Side-chain changes in a minibinder directed at a bacterial RidA family protein

The target was a bacterial RidA family protein with the sequence: MIIRKQVNERMSRIVEHNGTIYFAGIVSDQKDLDIKGQAKRALEIAEERFKEAETDKDTLLRAEIFLKDIYSDFADFNEIWDEWVSKENPPARACVEANMASTNTLVEIIFTAAKV

The starting minibinder, 94 residues long, had the sequence: QTEEERAERDARESAENQARLQELKEEKQPYKERNQAADAGINDPNASEEEKAAYQAQKDELRPILKEIYGKEVPVQQSNAAPQRRLAEYAKRQ

A model of the two together, with the target as the first chain:
């Protein structure tokens, strides 16, 4: 059984299948913030999505992080990430540079979690 | 090496890594601020194409500078030193 939440004409923001939860890319909804602000806001949105999917950051399996400007922002992003991430159960992680689809987006994060 | 001696070395190495990261953060900051301002200019819906091109030229000039500093940061960021939380917890137990 596939469960889909927050469905629109283009995508589902939450997809659950066989005990695994796939989240659409998460970005800050406040585009005027610097990288630390956008990272914090994206992680707040992620926690709202985890709660809706009845999971939390301790169940994360994978995180894929896209930075608009990795030379500029890698260290500051990691400061926020390292403070936030599950201390006991950190996910598999990749952090790379990418051109962003949305104007003024400095970071986008794709999470995969286990259903508990 | 005893367990205590390993913990003390790990704490010292972690502190040294954080000091080096702080120095690099301070070195980077003025370039990062200029890069952020240029980005804001490019993304201003009222900016002309000429203005956007000038902001892009500023970013192009800044990128090799930021890349050089990043190259110094990455080895420190990926250090195998124990996480700060575990080092702090160990220190409290002593």
């Amino acid at each position: 059984m596939i469960i889909r939440k927050q469905v629109n004409e283009r995508m589902s923001r939450i997809v659950e299948h066989n005990g695994t939860i796939y989240f659409a890319g998460i970005v800050s909804d406040q585009k005027d913030l610097d990288i630390k602000g956008q990272a914090k806001r994206a992680l707040e949105i992620a926690e709202e999505r985890f709660k809706e999917a009845e999971t939390d950051k301790d169940t994360l399996l994978r995180a894929e992080i896209f930075l608009k400007d990795i030379y500029s922002d890698f260290a500051d992003f990691n400061e926020i990430w390292d403070e936030w991430v599950s201390k006991e159960n950190p996910p598999a992680r990749a952090c790379v540079e990418a051109n962003m689809a949305s104007t003024n987006t400095l970071v986008e994060i794709i999470f995969t979690a286990a259903k508990v | 090496q005893t367990e205590e001696e390993r913990a003390e070395r790990d704490a010292r190495e972690s502190a040294e890594n954080q000091a080096r990261l702080q120095e690099l953060k301070e070195e980077k900051q003025p370039y990062k601020e200029r890069n952020q301002a240029a980005d804001a200019g490019i993304n201003d819906p009222n900016a002309s194409e000429e203005e956007k091109a000038a902001y892009q030229a500023q970013k192009d000039e800044l990128r090799p500078i930021l890349k050089e500093i990043y190259g110094k940061e990455v080895p420190v960021q990926q250090s195998n030193a124990a996480p700060q939380r575990r080092l702090a917890e160990y220190a409290k137990r002593q």

All structures and binding outcomes described here were computed rather than measured.

The first round changed the binder's arginine 9 to glutamate, asparagine 43 to histidine and tyrosine 70 to phenylalanine, and was predicted to weaken binding. In the binder's first helix, position 9 made no lasting contact, while position 43 exchanged the target's Asn104 for its Lys68 and Thr103. In the second helix, Phe70 kept tyrosine's packing against the target's Ile70, Tyr71 and Phe74. The binder's Lys59 and Arg63 lost their salt bridges to the target's Asp69. The starting design remained the baseline.

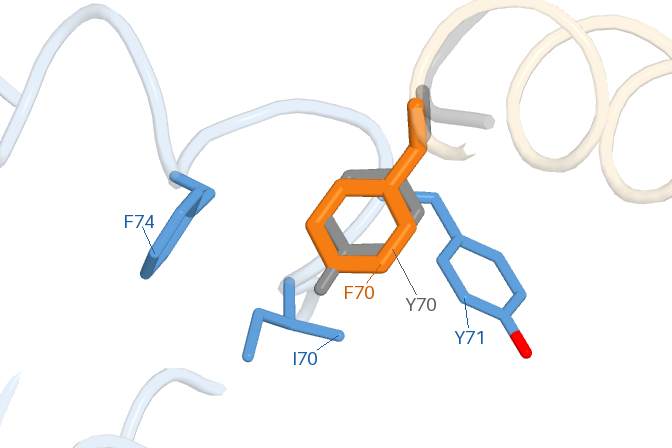
Tyrosine 70 to phenylalanine, with the old side chain gray, the new one orange and the target's Ile70, Tyr71 and Phe74 blue. These views use one predicted model apiece and draw its polar contacts as dashes; a bond that most other predictions lack is treated as absent in the text.

Changing alanine 11 to glutamate and alanine 88 to tyrosine in round two weakened predicted binding. Neither position held a steady contact before or after, yet the binder shifted, and its Lys32 and Asn35 lost hydrogen bonds to the target's Ser72 and Asp69, respectively. The effect was presumably indirect.

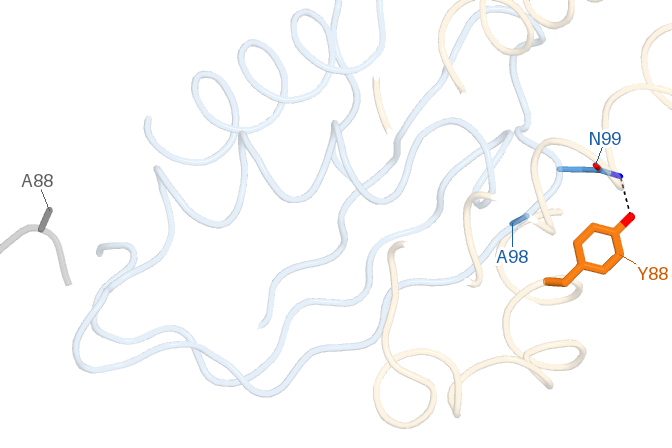
Alanine 88 to tyrosine, with the old binder overlaid on the new pose and the target's Ala98 and Asn99 shown.

Round three combined asparagine 35 to phenylalanine with tyrosine 70 to phenylalanine, and was predicted to weaken binding greatly. Phe70 kept its partners, but Phe35 merely rested against the target's Asp69, where asparagine had formed a hydrogen bond. A nonpolar ring is a poor partner for a carboxylate, which may explain why the binder moved and its Lys59 lost the bridge to that aspartate.

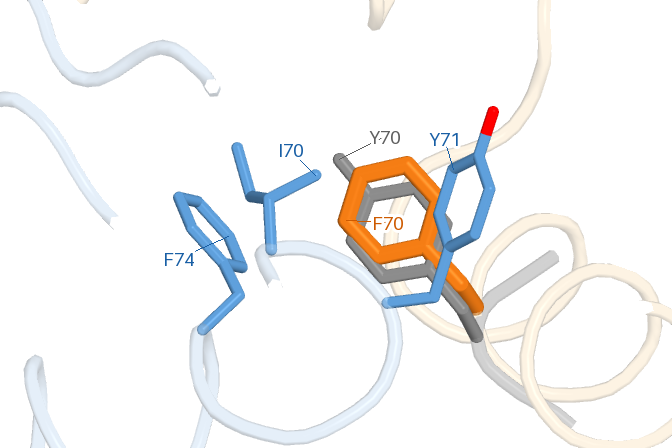
Tyrosine 70 to phenylalanine beside the target's Ile70, Tyr71 and Phe74.

In round four, lysine 32 to arginine and aspartate 39 to serine, both in the first helix, weakened modelled binding. Arg32 preserved the hydrogen bonds to the target's Ser72 and the salt bridges to its Asp73 and Asp76. The short, neutral Ser39 gave up a bridge to the target's Lys68, plausibly the costlier change, and the binder's Arg63 parted from the target's Asp69.

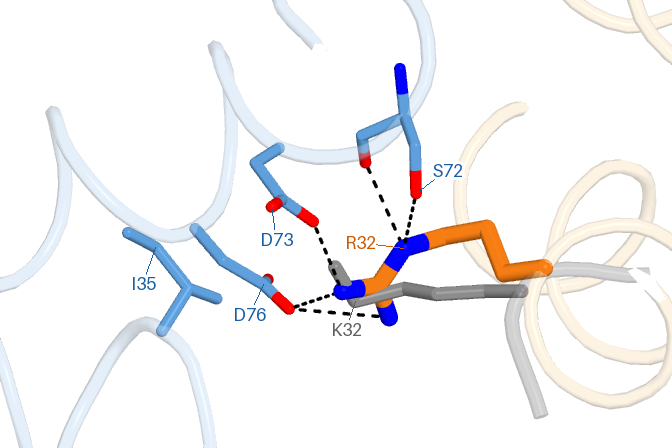
Lysine 32 to arginine among the target's Ser72, Asp73 and Asp76.

Round five changed asparagine 43 to histidine, alanine 88 to tyrosine and glutamate 89 to phenylalanine, and the prediction was weaker binding. His43 lay against the target's Thr103 without the former hydrogen bond to its Asn104, and neither Tyr88 nor Phe89 found a steady partner. The binder shifted, and its Lys59 lost the target's Asp69.

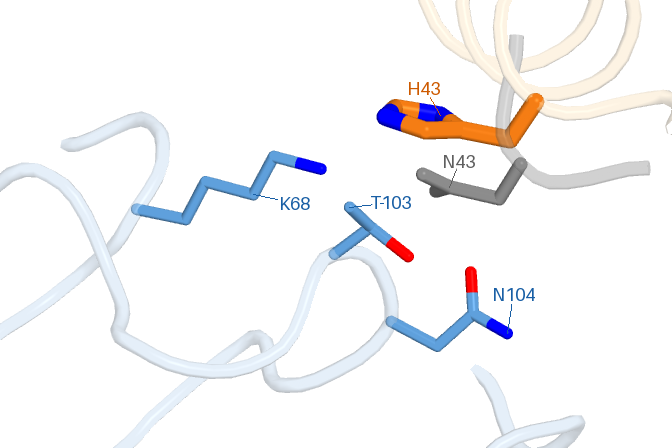
Asparagine 43 to histidine near the target's Lys68, Thr103 and Asn104.

Aspartate 39 to tyrosine and leucine 66 to histidine, tried in round six, were predicted to weaken binding sharply. Asp39 had paired with the target's Lys68, whereas Leu66 had only grazed its Tyr71 and Ser72. Trading a charge pair for a bulky ring may have hurt, but the variant could not be placed reliably, so its contacts were unknown.

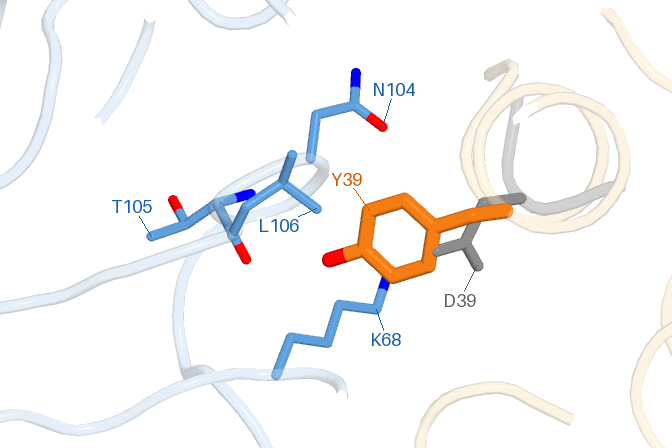
Aspartate 39 to tyrosine, overlaid on the baseline pose near the target's Lys68 and Asn104.

The seventh round changed lysine 32 to arginine, aspartate 39 to glutamate and glutamine 77 to glutamate, weakening computed binding. Arg32 and Glu39 conserved their charges and salt bridges. Glu77, however, lost glutamine's packing against the target's Phe74 and its hydrogen bond to the target's Asn78, suggesting that a neutral amide suited this site better. The binder also moved, and its Lys59 and Arg63 no longer bridged to the target's Asp69.

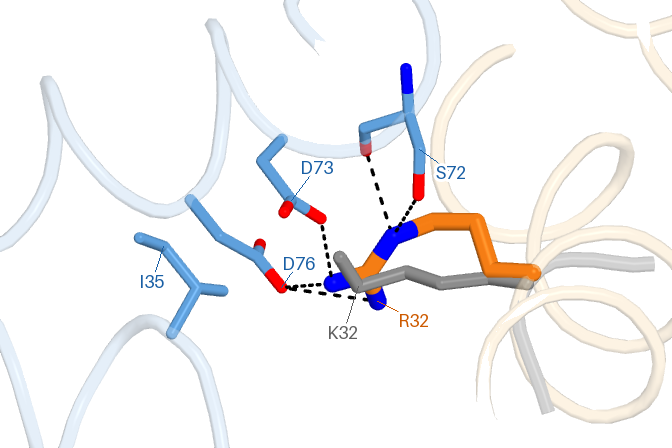
Lysine 32 to arginine with the target's Ile35, Ser72, Asp73 and Asp76.

Round eight joined asparagine 43 to histidine, tyrosine 70 to phenylalanine and alanine 88 to tyrosine, a set predicted to weaken binding. His43 again traded the target's Asn104 for its Thr103, Phe70 packed as tyrosine had, and Tyr88 made no lasting contact. The pose shifted, with the same bridges to the target's Asp69 lost as in round seven.

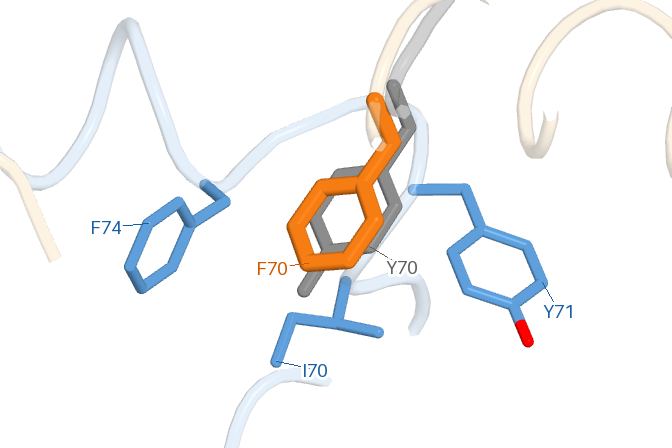
Tyrosine 70 to phenylalanine alongside the target's Ile70, Tyr71 and Phe74.

With arginine 9 to glutamate, alanine 88 to tyrosine and glutamate 89 to phenylalanine in round nine, predicted binding weakened greatly. The binder settled differently, but none of these positions engaged the target steadily before or after, so the contacts did not explain the result.

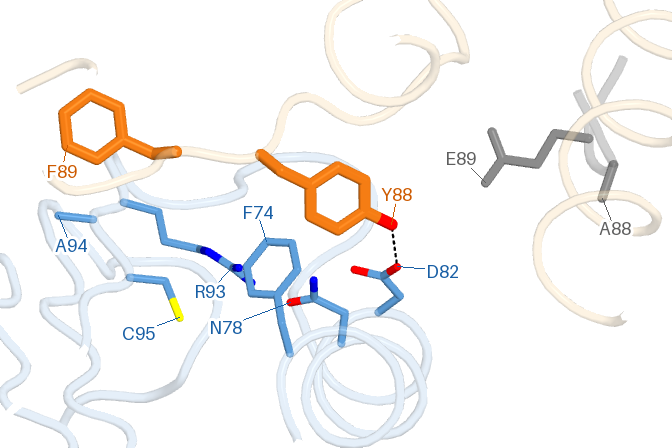
Alanine 88 to tyrosine and glutamate 89 to phenylalanine, with the old binder overlaid on the new pose and the target's Phe74, Asn78, Asp82 and Arg93 shown.

Round ten changed lysine 25 to phenylalanine, glutamine 36 to threonine and asparagine 43 to tyrosine, all in the first helix, and was predicted to weaken binding severely. Lys25 had bridged to the target's Glu79, Gln36 had brushed its Asp34, and Asn43 had hydrogen-bonded to its Asn104. Large rings may have suited these polar sites poorly, although no dependable pose emerged to show it.

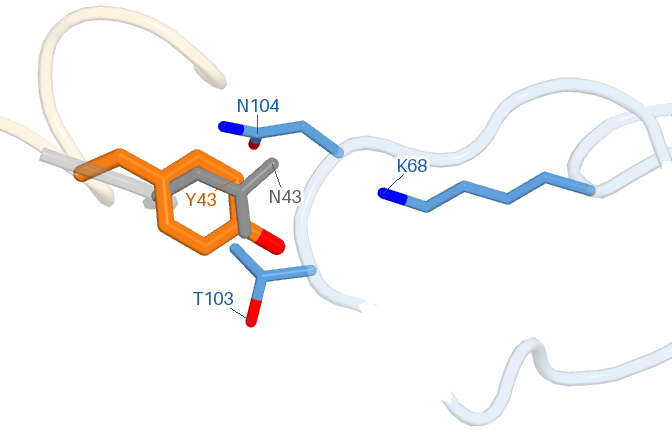
Asparagine 43 to tyrosine, overlaid on the baseline pose beside the target's Lys68, Thr103 and Asn104.

In round eleven, lysine 32 to alanine, aspartate 39 to serine and tyrosine 70 to glutamine weakened modelled binding. Ala32 could not bridge to the target's Asp73 and Asp76, and Ser39 exchanged the bridge to its Lys68 for a hydrogen bond to its Asp69. Gln70 no longer reached the target's Ile70. These losses apparently outweighed new contacts from the binder's Glu73 and Gln77 to the target's Ala75, and the baseline was still the starting design.

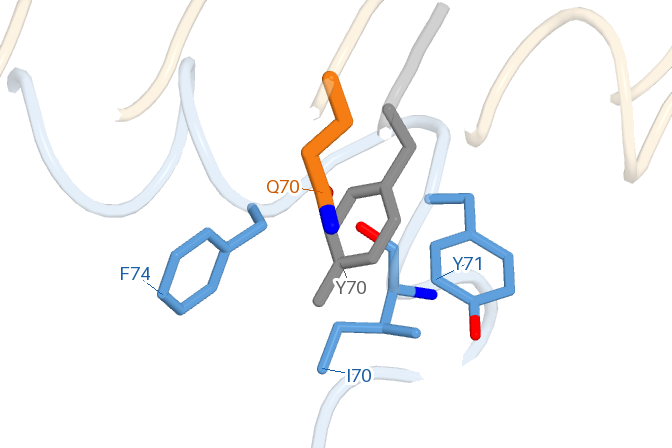
Tyrosine 70 to glutamine beside the target's Ile70, Tyr71 and Phe74.

Round twelve changed asparagine 43 to histidine, glutamate 73 to glutamine and proline 83 to alanine, and was predicted to strengthen binding. His43 rested on the target's Thr103. The binder's Gln73 and Gln77 packed against the target's Ala75, with Gln77 also hydrogen-bonding to its backbone. Meanwhile, the binder's Lys32 lost its hydrogen bonds to the target's Ser72, and the binder's Arg63 its bridge to the target's Asp69.

Removing a negative charge may have eased the approach to this acidic target helix, and Ala83, which had no steady partner, may have stabilized the binder's second helix by replacing proline. No change was tested alone, and all three entered the new baseline.

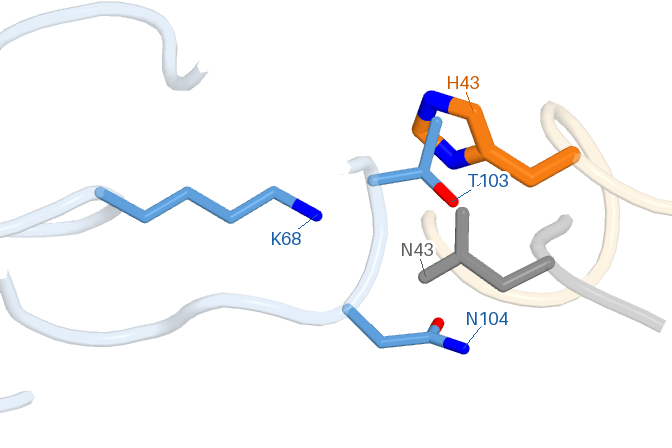
Asparagine 43 to histidine with the target's Lys68, Thr103 and Asn104.

Against this baseline, lysine 28 to arginine and arginine 85 to glutamine in round thirteen weakened predicted binding. Arg28 formed a salt bridge with the target's Asp76 in place of lysine's hydrogen bond to the backbone of the target's Ser72. Gln85 lost a glancing contact with the target's Lys87. The backbone bond may have been worth more than the new bridge, and neither change was kept.

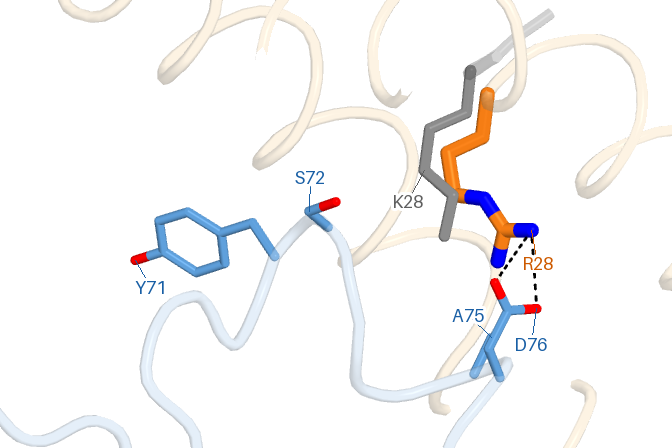
Lysine 28 to arginine near the target's Ser72 and Asp76.

Alanine 82 to glutamate, alanine 88 to tyrosine and glutamate 89 to phenylalanine, tried in round fourteen, strengthened computed binding. Glu82 made no steady contact, but farther along the second helix Tyr88 lay against the target's Lys87, and Phe89 against its Lys87 and Glu88. The binder's Lys32 also packed against the target's Ser72.

The rings probably covered the hydrocarbon portions of the two charged loop residues. They had found no such partners in rounds five and nine, so their value seemed to depend on Glu82 or the changes from round twelve. All three joined the baseline.

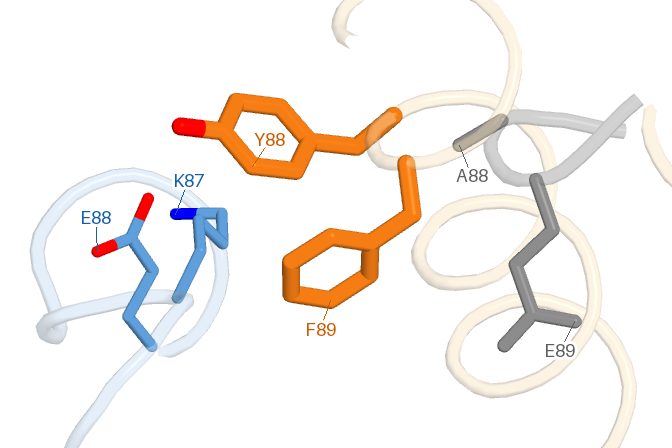
Alanine 88 to tyrosine and glutamate 89 to phenylalanine beside the target's Lys87 and Glu88.

Round fifteen changed lysine 25 to arginine, glutamine 73 to valine and phenylalanine 89 to asparagine, and much weaker binding was predicted. Lys25 had bridged to the target's Asp76 and Glu79, Gln73 had lightly touched its Tyr71 and Ala75, and Phe89 had covered its Lys87 and Glu88. Losing the ring or adding valine, a poor helix former, may have mattered, but the variant's placement was too uncertain to tell. The baseline stood.

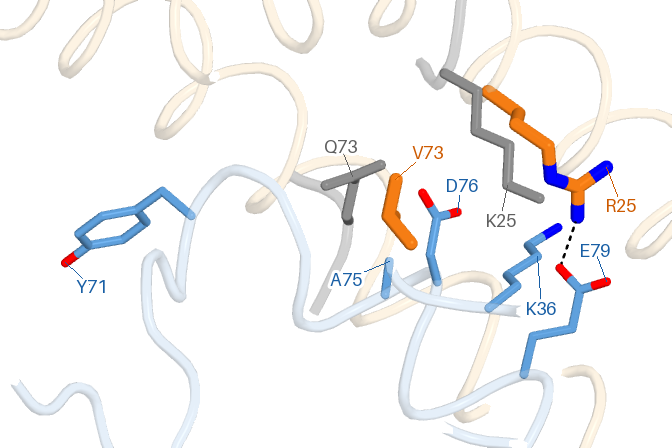
Lysine 25 to arginine and glutamine 73 to valine with the target's Lys36, Tyr71, Ala75, Asp76 and Glu79.

In round sixteen, glutamine 58 to glutamate and tyrosine 70 to phenylalanine were predicted to strengthen binding. Position 58 had no steady partner in either form, Phe70 retained the packing against the target's Tyr71 and Phe74, and the binder's Lys32 ceased to rest on the target's Ser72. The contacts did not explain the gain, and both changes were carried forward.

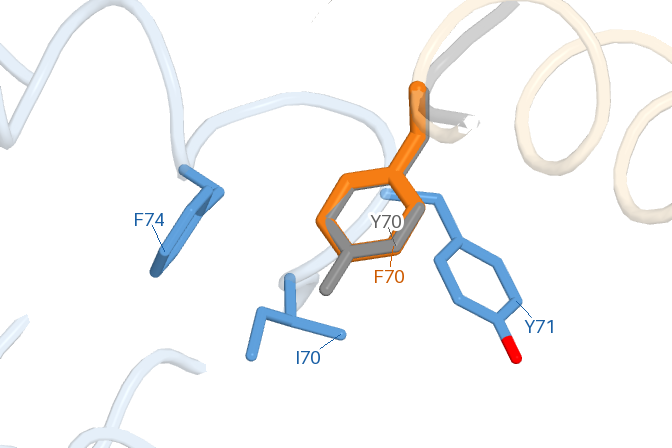
Tyrosine 70 to phenylalanine near the target's Ile70, Tyr71 and Phe74.

The best design combined the changes from rounds twelve, fourteen and sixteen, and was predicted to bind far more strongly than the start. Its sequence was: QTEEERAERDARESAENQARLQELKEEKQPYKERNQAADAGIHDPNASEEEKAAYQAEKDELRPILKEIFGKQVPVQQSNAEAQRRLYFYAKRQ

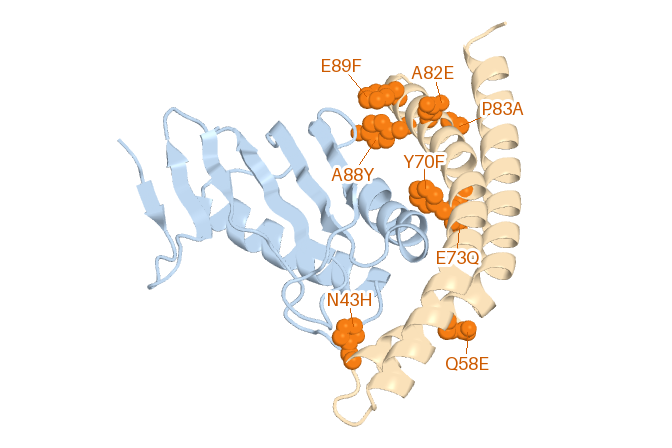
The whole final complex, with the target pale blue, the binder pale orange and side chains that differ from the start as orange spheres.

Overall, the predictions favored a polar first helix on the binder. Lys28 hydrogen-bonded to the backbone of the target's Ser72, a positive residue at 32 met its Asp73 and Asp76, an amide at 35 met its Asp69, and an acid at 39 met its Lys68. The second helix relied more on packing: Arg63, Lys67, an aromatic ring at 70 and Val74 covered the target's Tyr71 and Phe74, with Arg63 also bridging to its Glu97. Neutral glutamines at 73 and 77 suited the target's Ala75 and Asn78, while rings at 88 and 89, together with Lys92, engaged its Lys87 and Glu88.

The predictions disfavored sets of changes that put phenylalanine or tyrosine at binder positions 25, 35, 39 or 43, removed the charge at 32 or 39, or placed an acid at 77. The binder's His43, Phe70, Tyr88 and Phe89 each appeared in both losing and winning variants, so they were favored only in particular combinations.